Target, DUF4102 domain-containing protein from Gammaproteobacteria: MSYSQMPLTDAKIKGLRPASTLFRVLDEKGLCIEVPPSGALRWRMRYRFGQREQMLSLGTYPEVSLKQARAQGVARERRAG

Starting antibody Fv, numbered sequentially along each chain: VH: EVQLVESGGGLIQPGGSLRLSCAASGLEIKKKRFSWVRQAPGKGLEWVSVIHFYGNTYYADSVKGRFTISRDNSKNTLYLQMNSLRAEDTAVYYCARISSNSYSWGQGTLVTVSS VL: DIQMTQSPSSLSASVGDRVTITCQASQDVSDDLNWYQQKPGKAPKLLIYDATNLQTGVPSRFSGSGSGTDFTFTISSLQPEDIATYYCQQLYALPYTFGQGTRLEIK

All structures and binding outcomes here are computed predictions, not measurements.

## Step 1: Heavy-chain K32R

Heavy-chain Lys32, in CDR-H1, only grazes target Glu63. The K32R variant is predicted to show stronger binding than the starting design, and it becomes the baseline. Arg32 lies against Glu63 and forms a salt bridge, while heavy-chain His52 gains contact with target Gly39. The charge is unchanged, so the benefit probably comes from arginine's longer reach and broad guanidinium group.

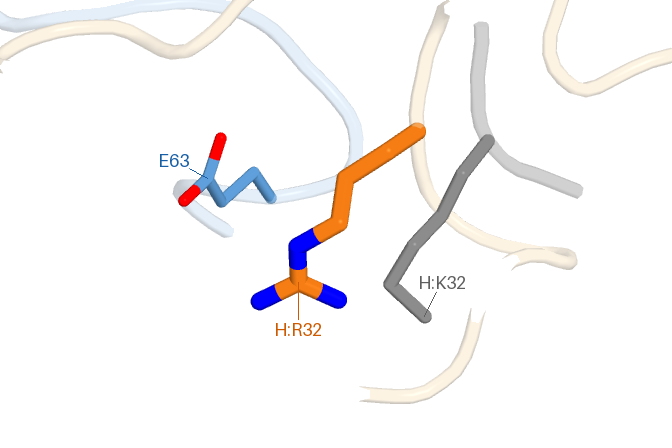
Heavy-chain K32R beside target Glu63, with the old side chain gray, the new one orange and target residues blue. Dashes in these pictures mark polar contacts in a single prediction; the description keeps to bonds found in a majority of the models.

## Step 2: Light-chain A93N+L94T

In CDR-L3, light-chain Ala93 brushes target Pro37 and Ser38, and Leu94 rests on Ser38. Compared with the baseline, A93N+L94T is predicted to produce much looser binding and is dropped. The variant has no reliable modelled pose. Two polar side chains may suit this snug spot poorly, but either mutation could be responsible.

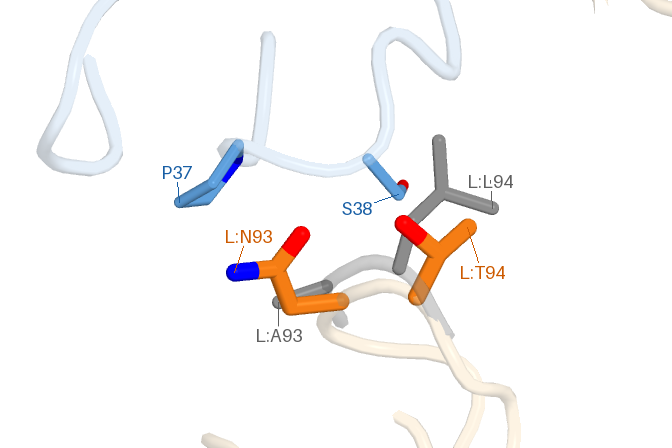
Light-chain A93N+L94T near target Pro37 and Ser38.

## Step 3: Heavy-chain S99R + light-chain Y92S

Heavy-chain Ser99, in CDR-H3, hydrogen-bonds to target Glu63. Light-chain Tyr92 covers target Leu22, Pro36 and Pro37 and hydrogen-bonds through its backbone to Ser38. With S99R+Y92S, the antibody is expected to bind far more loosely, so the baseline stays. No convincing complex emerges. Losing the ring from a hydrophobic patch is a plausible cause, though the arginine may also contribute.

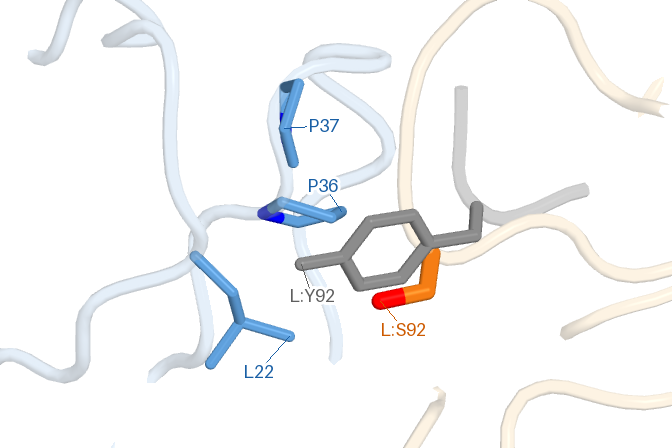
Light-chain Y92S with target Leu22, Pro36 and Pro37.

## Step 4: Light-chain D50A

Light-chain Asp50, in CDR-L2, forms a salt bridge with target Arg42 and a hydrogen bond with Ser57, both on strands. The D50A variant is predicted to show much weaker binding than the baseline and is set aside. Its placement on the target is uncertain. A methyl group can make neither polar interaction, which suggests that the carboxylate is an anchor.

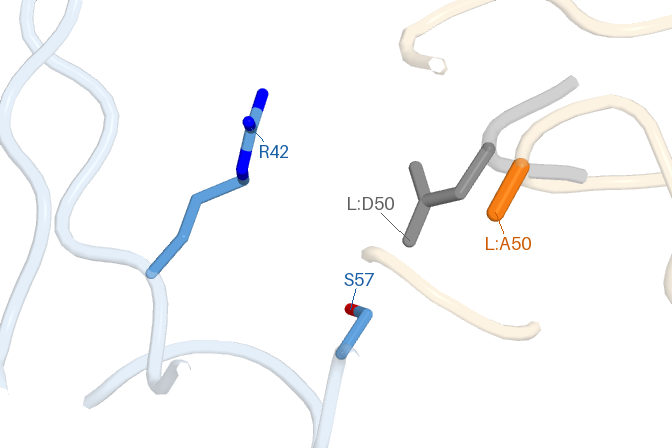
Light-chain D50A with target Arg42 and Ser57.

## Step 5: Light-chain D31F

Light-chain Asp31, in CDR-L1, pairs with target Arg42 and Arg44 but also sits near the like-charged Glu34. Against the baseline, D31F is predicted to produce far looser binding and is discarded. The model settles on no trustworthy pose. Attraction to the arginines apparently outweighs any repulsion from Glu34, and a bulky, uncharged ring cannot replace it.

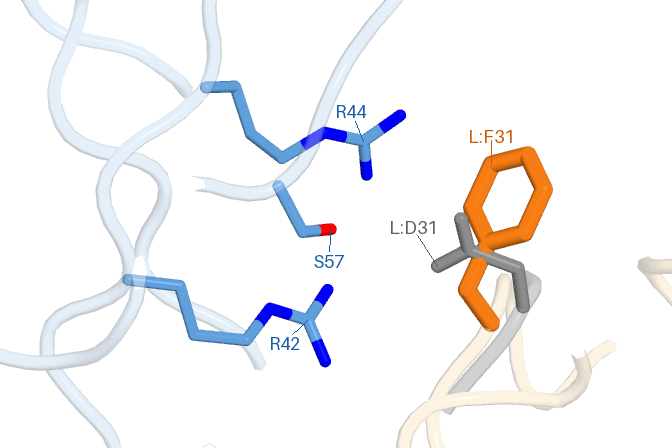
Light-chain D31F with target Arg42, Arg44 and Ser57.

## Step 6: Heavy-chain F53R

Heavy-chain Phe53, in CDR-H2, leans on target Leu41, Tyr61 and Pro62. With F53R, the antibody is expected to bind much more loosely, and the baseline holds. There is no dependable pose to inspect. A long, positively charged side chain may be unwelcome on this largely nonpolar surface, especially with target Lys14 nearby.

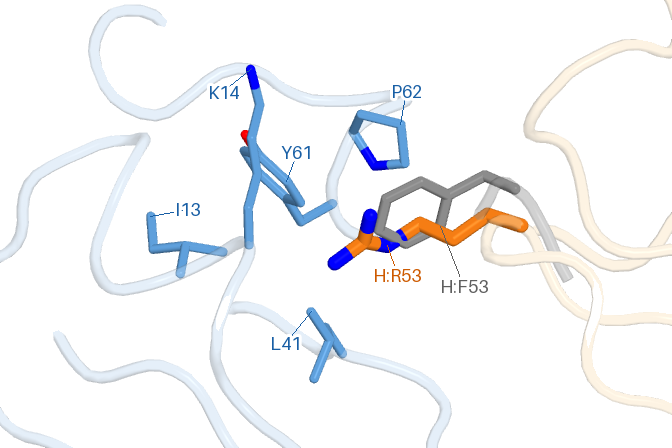
Heavy-chain F53R among target Ile13, Lys14, Leu41, Tyr61 and Pro62.

## Step 7: Light-chain L94F

Light-chain Leu94 rests on target Ser38. The L94F variant is expected to show binding on par with the baseline, so leucine stays. Phe94 touches the same serine and gains no new partner. The position seems to have room for a larger hydrophobic group without rewarding it.

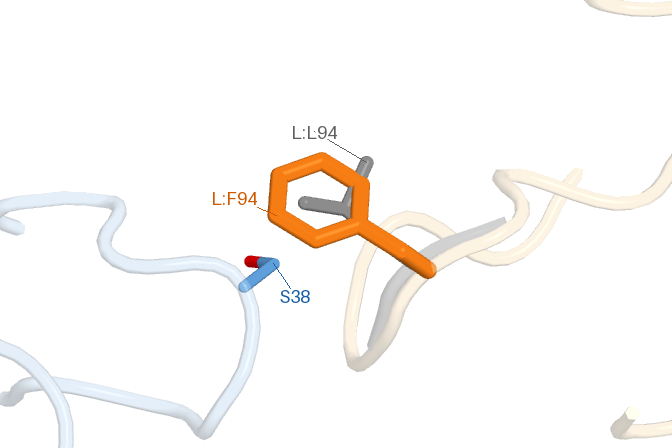
Light-chain L94F beside target Ser38.

## Step 8: Light-chain Y92I+L94I

Light-chain Tyr92 spans target Leu22, Pro36 and Pro37, and both it and Leu94 contact Ser38. Compared with the baseline, Y92I+L94I is predicted to produce looser binding and is not kept. The pose is unresolved. Both replacements are hydrophobic, so shape may matter here, although their effects cannot be separated.

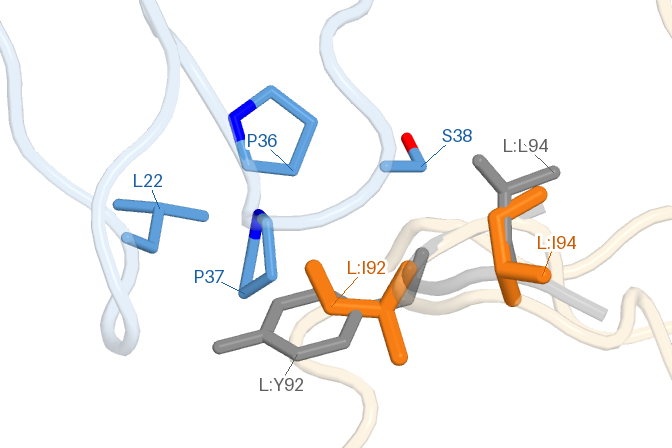
Light-chain Y92I+L94I with target Leu22, Pro36, Pro37 and Ser38.

## Step 9: Light-chain Y92D

This mutation isolates light-chain Tyr92, whose ring lies over the target's leucine and proline patch. With Y92D, the antibody is expected to bind far more loosely, leaving the baseline unchanged. No credible pose is found. Aspartate probably costs twice, removing the broad packing surface and putting a charge against nonpolar residues.

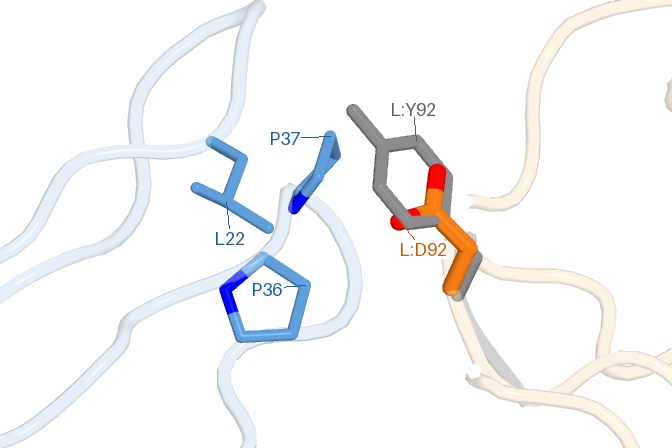
Light-chain Y92D, laid onto the earlier design's pose, with target Leu22, Pro36 and Pro37.

## Step 10: Light-chain Y92V

Valine now replaces light-chain Tyr92 over the same patch. The Y92V variant is predicted to show weaker binding than the baseline and is dropped. The pose is again uncertain, but the loss is milder than with aspartate. Nonpolar character seems to help, yet a short, branched side chain probably cannot cover what a flat ring does.

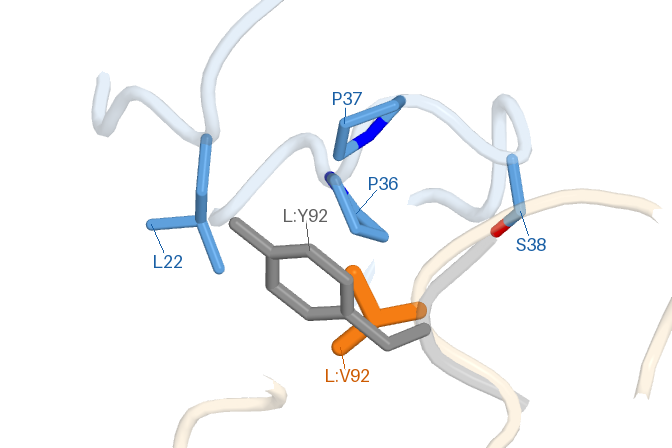
Light-chain Y92V with target Leu22, Pro36, Pro37 and Ser38.

## Step 11: Light-chain D32Y

Light-chain Asp32, in CDR-L1, sits against target Arg42 in a salt bridge. Relative to the baseline, D32Y is predicted to produce tighter binding and is carried forward. Tyr32 contacts target Leu22, Glu34, Pro36 and Arg42 and hydrogen-bonds to Glu34. Light-chain Tyr92 gives up Pro36 but gains a hydrogen bond to the target's Leu22 backbone, while light-chain Asp50 loses its packing against Ser57.

The wider contact likely repays the lost salt bridge, since light-chain Asp31 and Asp50 remain to balance Arg42. Neighboring aspartates need not be equally important.

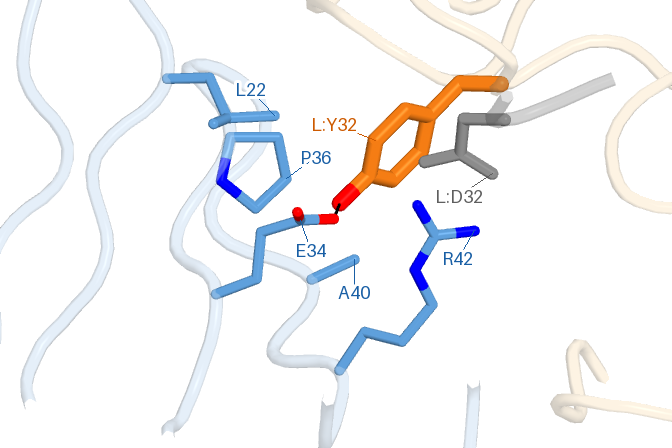
Light-chain D32Y with target Leu22, Glu34, Pro36, Ala40 and Arg42.

## Step 12: Light-chain S30A

Light-chain Ser30 makes only glancing contact with target Leu22. With S30A, the antibody is expected to bind just like the baseline, so serine stays. Ala30 is equally peripheral, and the hydroxyl appears to contribute little.

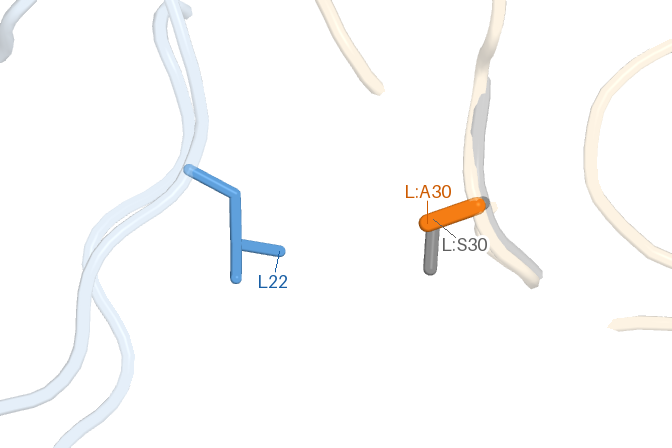
Light-chain S30A near target Leu22.

## Step 13: Heavy-chain I98V+S99Y

In CDR-H3, heavy-chain Ile98 skims target Glu63, and Ser99 hydrogen-bonds to it. The I98V+S99Y variant is predicted to show binding on par with the baseline and is not adopted. Val98 makes no lasting contact. Tyr99 lies against target Ala40, Arg42 and Thr60 and hydrogen-bonds to Arg42, while heavy-chain Tyr54 picks up target Lys14. These gains may merely offset the losses at Glu63.

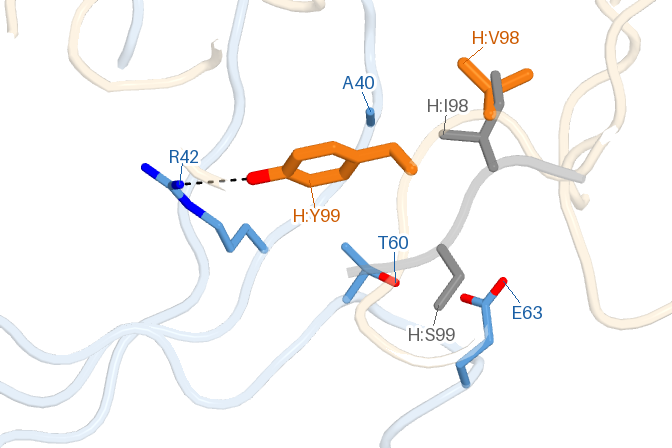
Heavy-chain I98V+S99Y with target Ala40, Arg42, Thr60 and Glu63.

## Step 14: Heavy-chain F53Q + light-chain Y32W

Heavy-chain Phe53 now rests on target Tyr61 and Pro62. Light-chain Tyr32 touches target Leu22, Glu34, Pro36 and Arg42, with a hydrogen bond to Glu34. Compared with the baseline, F53Q+Y32W is predicted to produce tighter binding, and both mutations are kept.

Gln53 contacts target Leu41. Trp32 preserves the Glu34 hydrogen bond and lies against Pro36, Ala40 and Arg42. Heavy-chain Ser99 moves its hydrogen bond from target Glu63 to Thr60, heavy-chain Tyr54 gains Lys14, and light-chain Tyr92 loses its bond to Leu22. Neither mutation can take sole credit. Still, heavy-chain position 53 evidently needs no ring, so the trouble with arginine was more likely charge or length.

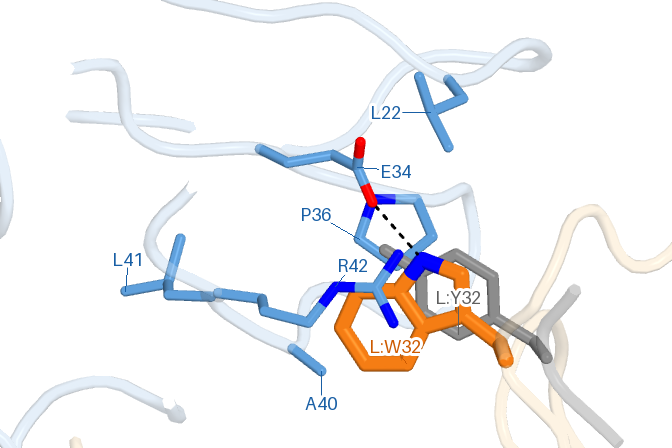
Light-chain Y32W with target Leu22, Glu34, Pro36, Ala40, Leu41 and Arg42.

## Step 15: Light-chain W32Y+L91P

Light-chain Trp32 hydrogen-bonds to target Glu34 and covers Pro36, Ala40 and Arg42. Light-chain Leu91, in CDR-L3, bonds through its backbone to target Ser38. With W32Y+L91P, the antibody is expected to bind more tightly, and this becomes the baseline.

Tyr32 recovers its earlier contacts, and Pro91 keeps the backbone bond. Heavy-chain Arg33 gains a hydrogen bond to the target's Tyr61 backbone, and heavy-chain Asn101 bonds with Thr60. Meanwhile heavy-chain Gln53 leaves Leu41, and Ser99 leaves Thr60 and Glu63. Proline may stiffen CDR-L3 in a useful shape, but its effect is not isolated, and the local contacts do not explain the heavy-chain shifts.

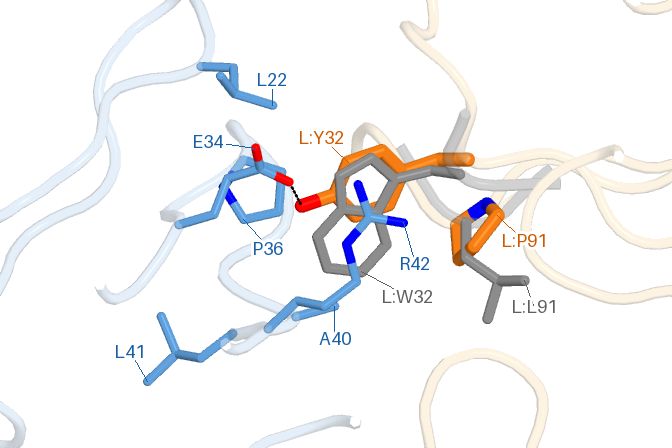
Light-chain W32Y+L91P with target Leu22, Glu34, Pro36, Ala40, Leu41 and Arg42.

## Step 16: Heavy-chain Y54I + light-chain Y92R

Heavy-chain Tyr54, in CDR-H2, lies against target Lys14 and hydrogen-bonds to Tyr61. Light-chain Tyr92 covers target Leu22, Pro36 and Pro37 and hydrogen-bonds to Leu22 and Ser38. The Y54I+Y92R variant is expected to show much weaker binding than the baseline and is discarded.

Ile54 still touches Lys14 but cannot bond to Tyr61. Arg92 retains the Ser38 bonds and some Leu22 contact, but loses the prolines and the Leu22 hydrogen bond. New contacts from heavy-chain Ser100 and Ser102 to target Glu63 apparently do not compensate. The result fits the earlier preference for a ring at light-chain 92, though both mutations may contribute.

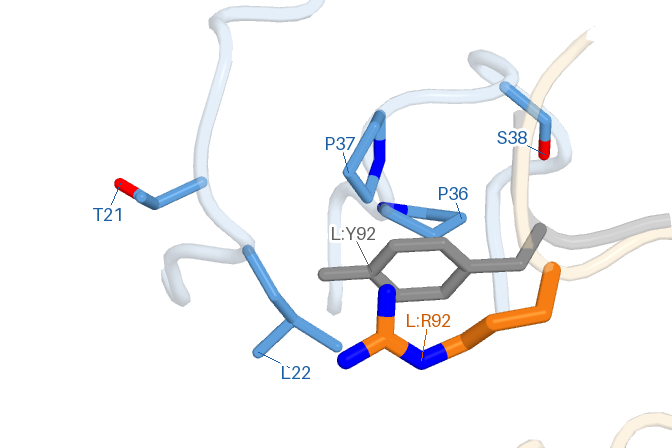
Light-chain Y92R with target Thr21, Leu22, Pro36, Pro37 and Ser38.

## Step 17: Heavy-chain Y54H+R97V

Heavy-chain Tyr54 links target Lys14 and Tyr61, while heavy-chain Arg97, in CDR-H3, forms a salt bridge with target Glu63. Against the baseline, Y54H+R97V is predicted to produce far looser binding and is dropped.

His54 keeps only Lys14, and Val97 has no stable partner. Heavy-chain His52 also loses target Ser38 and Gly39, and Asn101 loses its bond to the Thr60 backbone. Removing polar links at two sites probably loosens the heavy chain's hold, but the blame cannot be divided.

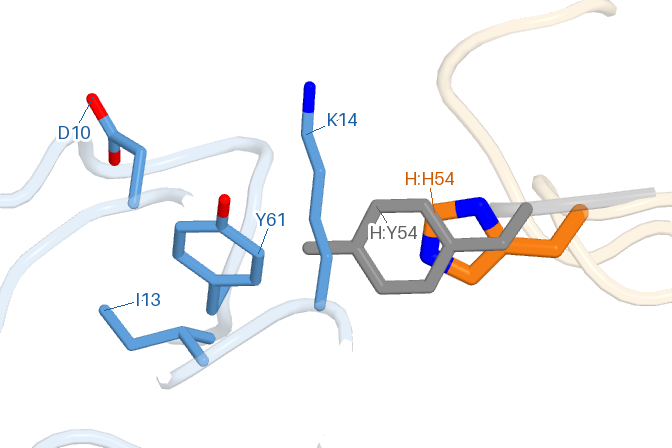
Heavy-chain Y54H with target Asp10, Ile13, Lys14 and Tyr61.

## The final design

The best design comes from step 15 and carries heavy-chain K32R+F53Q and light-chain D32Y+L91P. Its interface is confidently modelled, and its predicted binding is far stronger than that of the starting design.

Final sequence: VH: EVQLVESGGGLIQPGGSLRLSCAASGLEIKKRRFSWVRQAPGKGLEWVSVIHQYGNTYYADSVKGRFTISRDNSKNTLYLQMNSLRAEDTAVYYCARISSNSYSWGQGTLVTVSS VL: DIQMTQSPSSLSASVGDRVTITCQASQDVSDYLNWYQQKPGKAPKLLIYDATNLQTGVPSRFSGSGSGTDFTFTISSLQPEDIATYYCQQPYALPYTFGQGTRLEIK

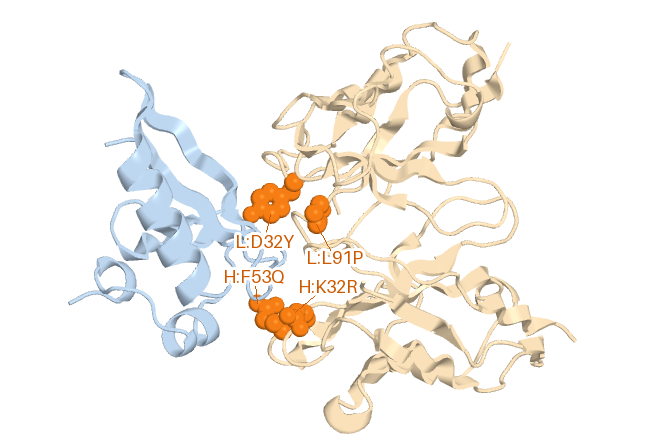
The final complex, with the target pale blue, the binder pale orange and side chains that differ from the start as orange spheres.

## What this target wants

The predictions favor complementary charges at two sites. Target Arg42 calls for aspartates at light-chain 31 and 50. Target Glu63 pairs with arginines at heavy-chain 32 and 97, though only position 32 is tested alone.

They also favor aromatic cover for the target's Leu22, Pro36 and Pro37 patch. Tyrosine is preferred at light-chain 92, and light-chain 32 suits a ring that can hydrogen-bond to target Glu34. Target Ser38 is held by the CDR-L3 backbone, with proline accepted at light-chain 91 and leucine or phenylalanine at 94. Heavy-chain Tyr54 appears worth keeping for its reach to target Lys14 and Tyr61, although that evidence comes from paired mutations.

The predictions argue against removing the light-chain 31 or 50 carboxylate, putting a small or charged residue at light-chain 92, or placing arginine at heavy-chain 53, where neutral glutamine is accommodated. The mutations tried at light-chain 30 and heavy-chain 98 and 99 offer no predicted gain.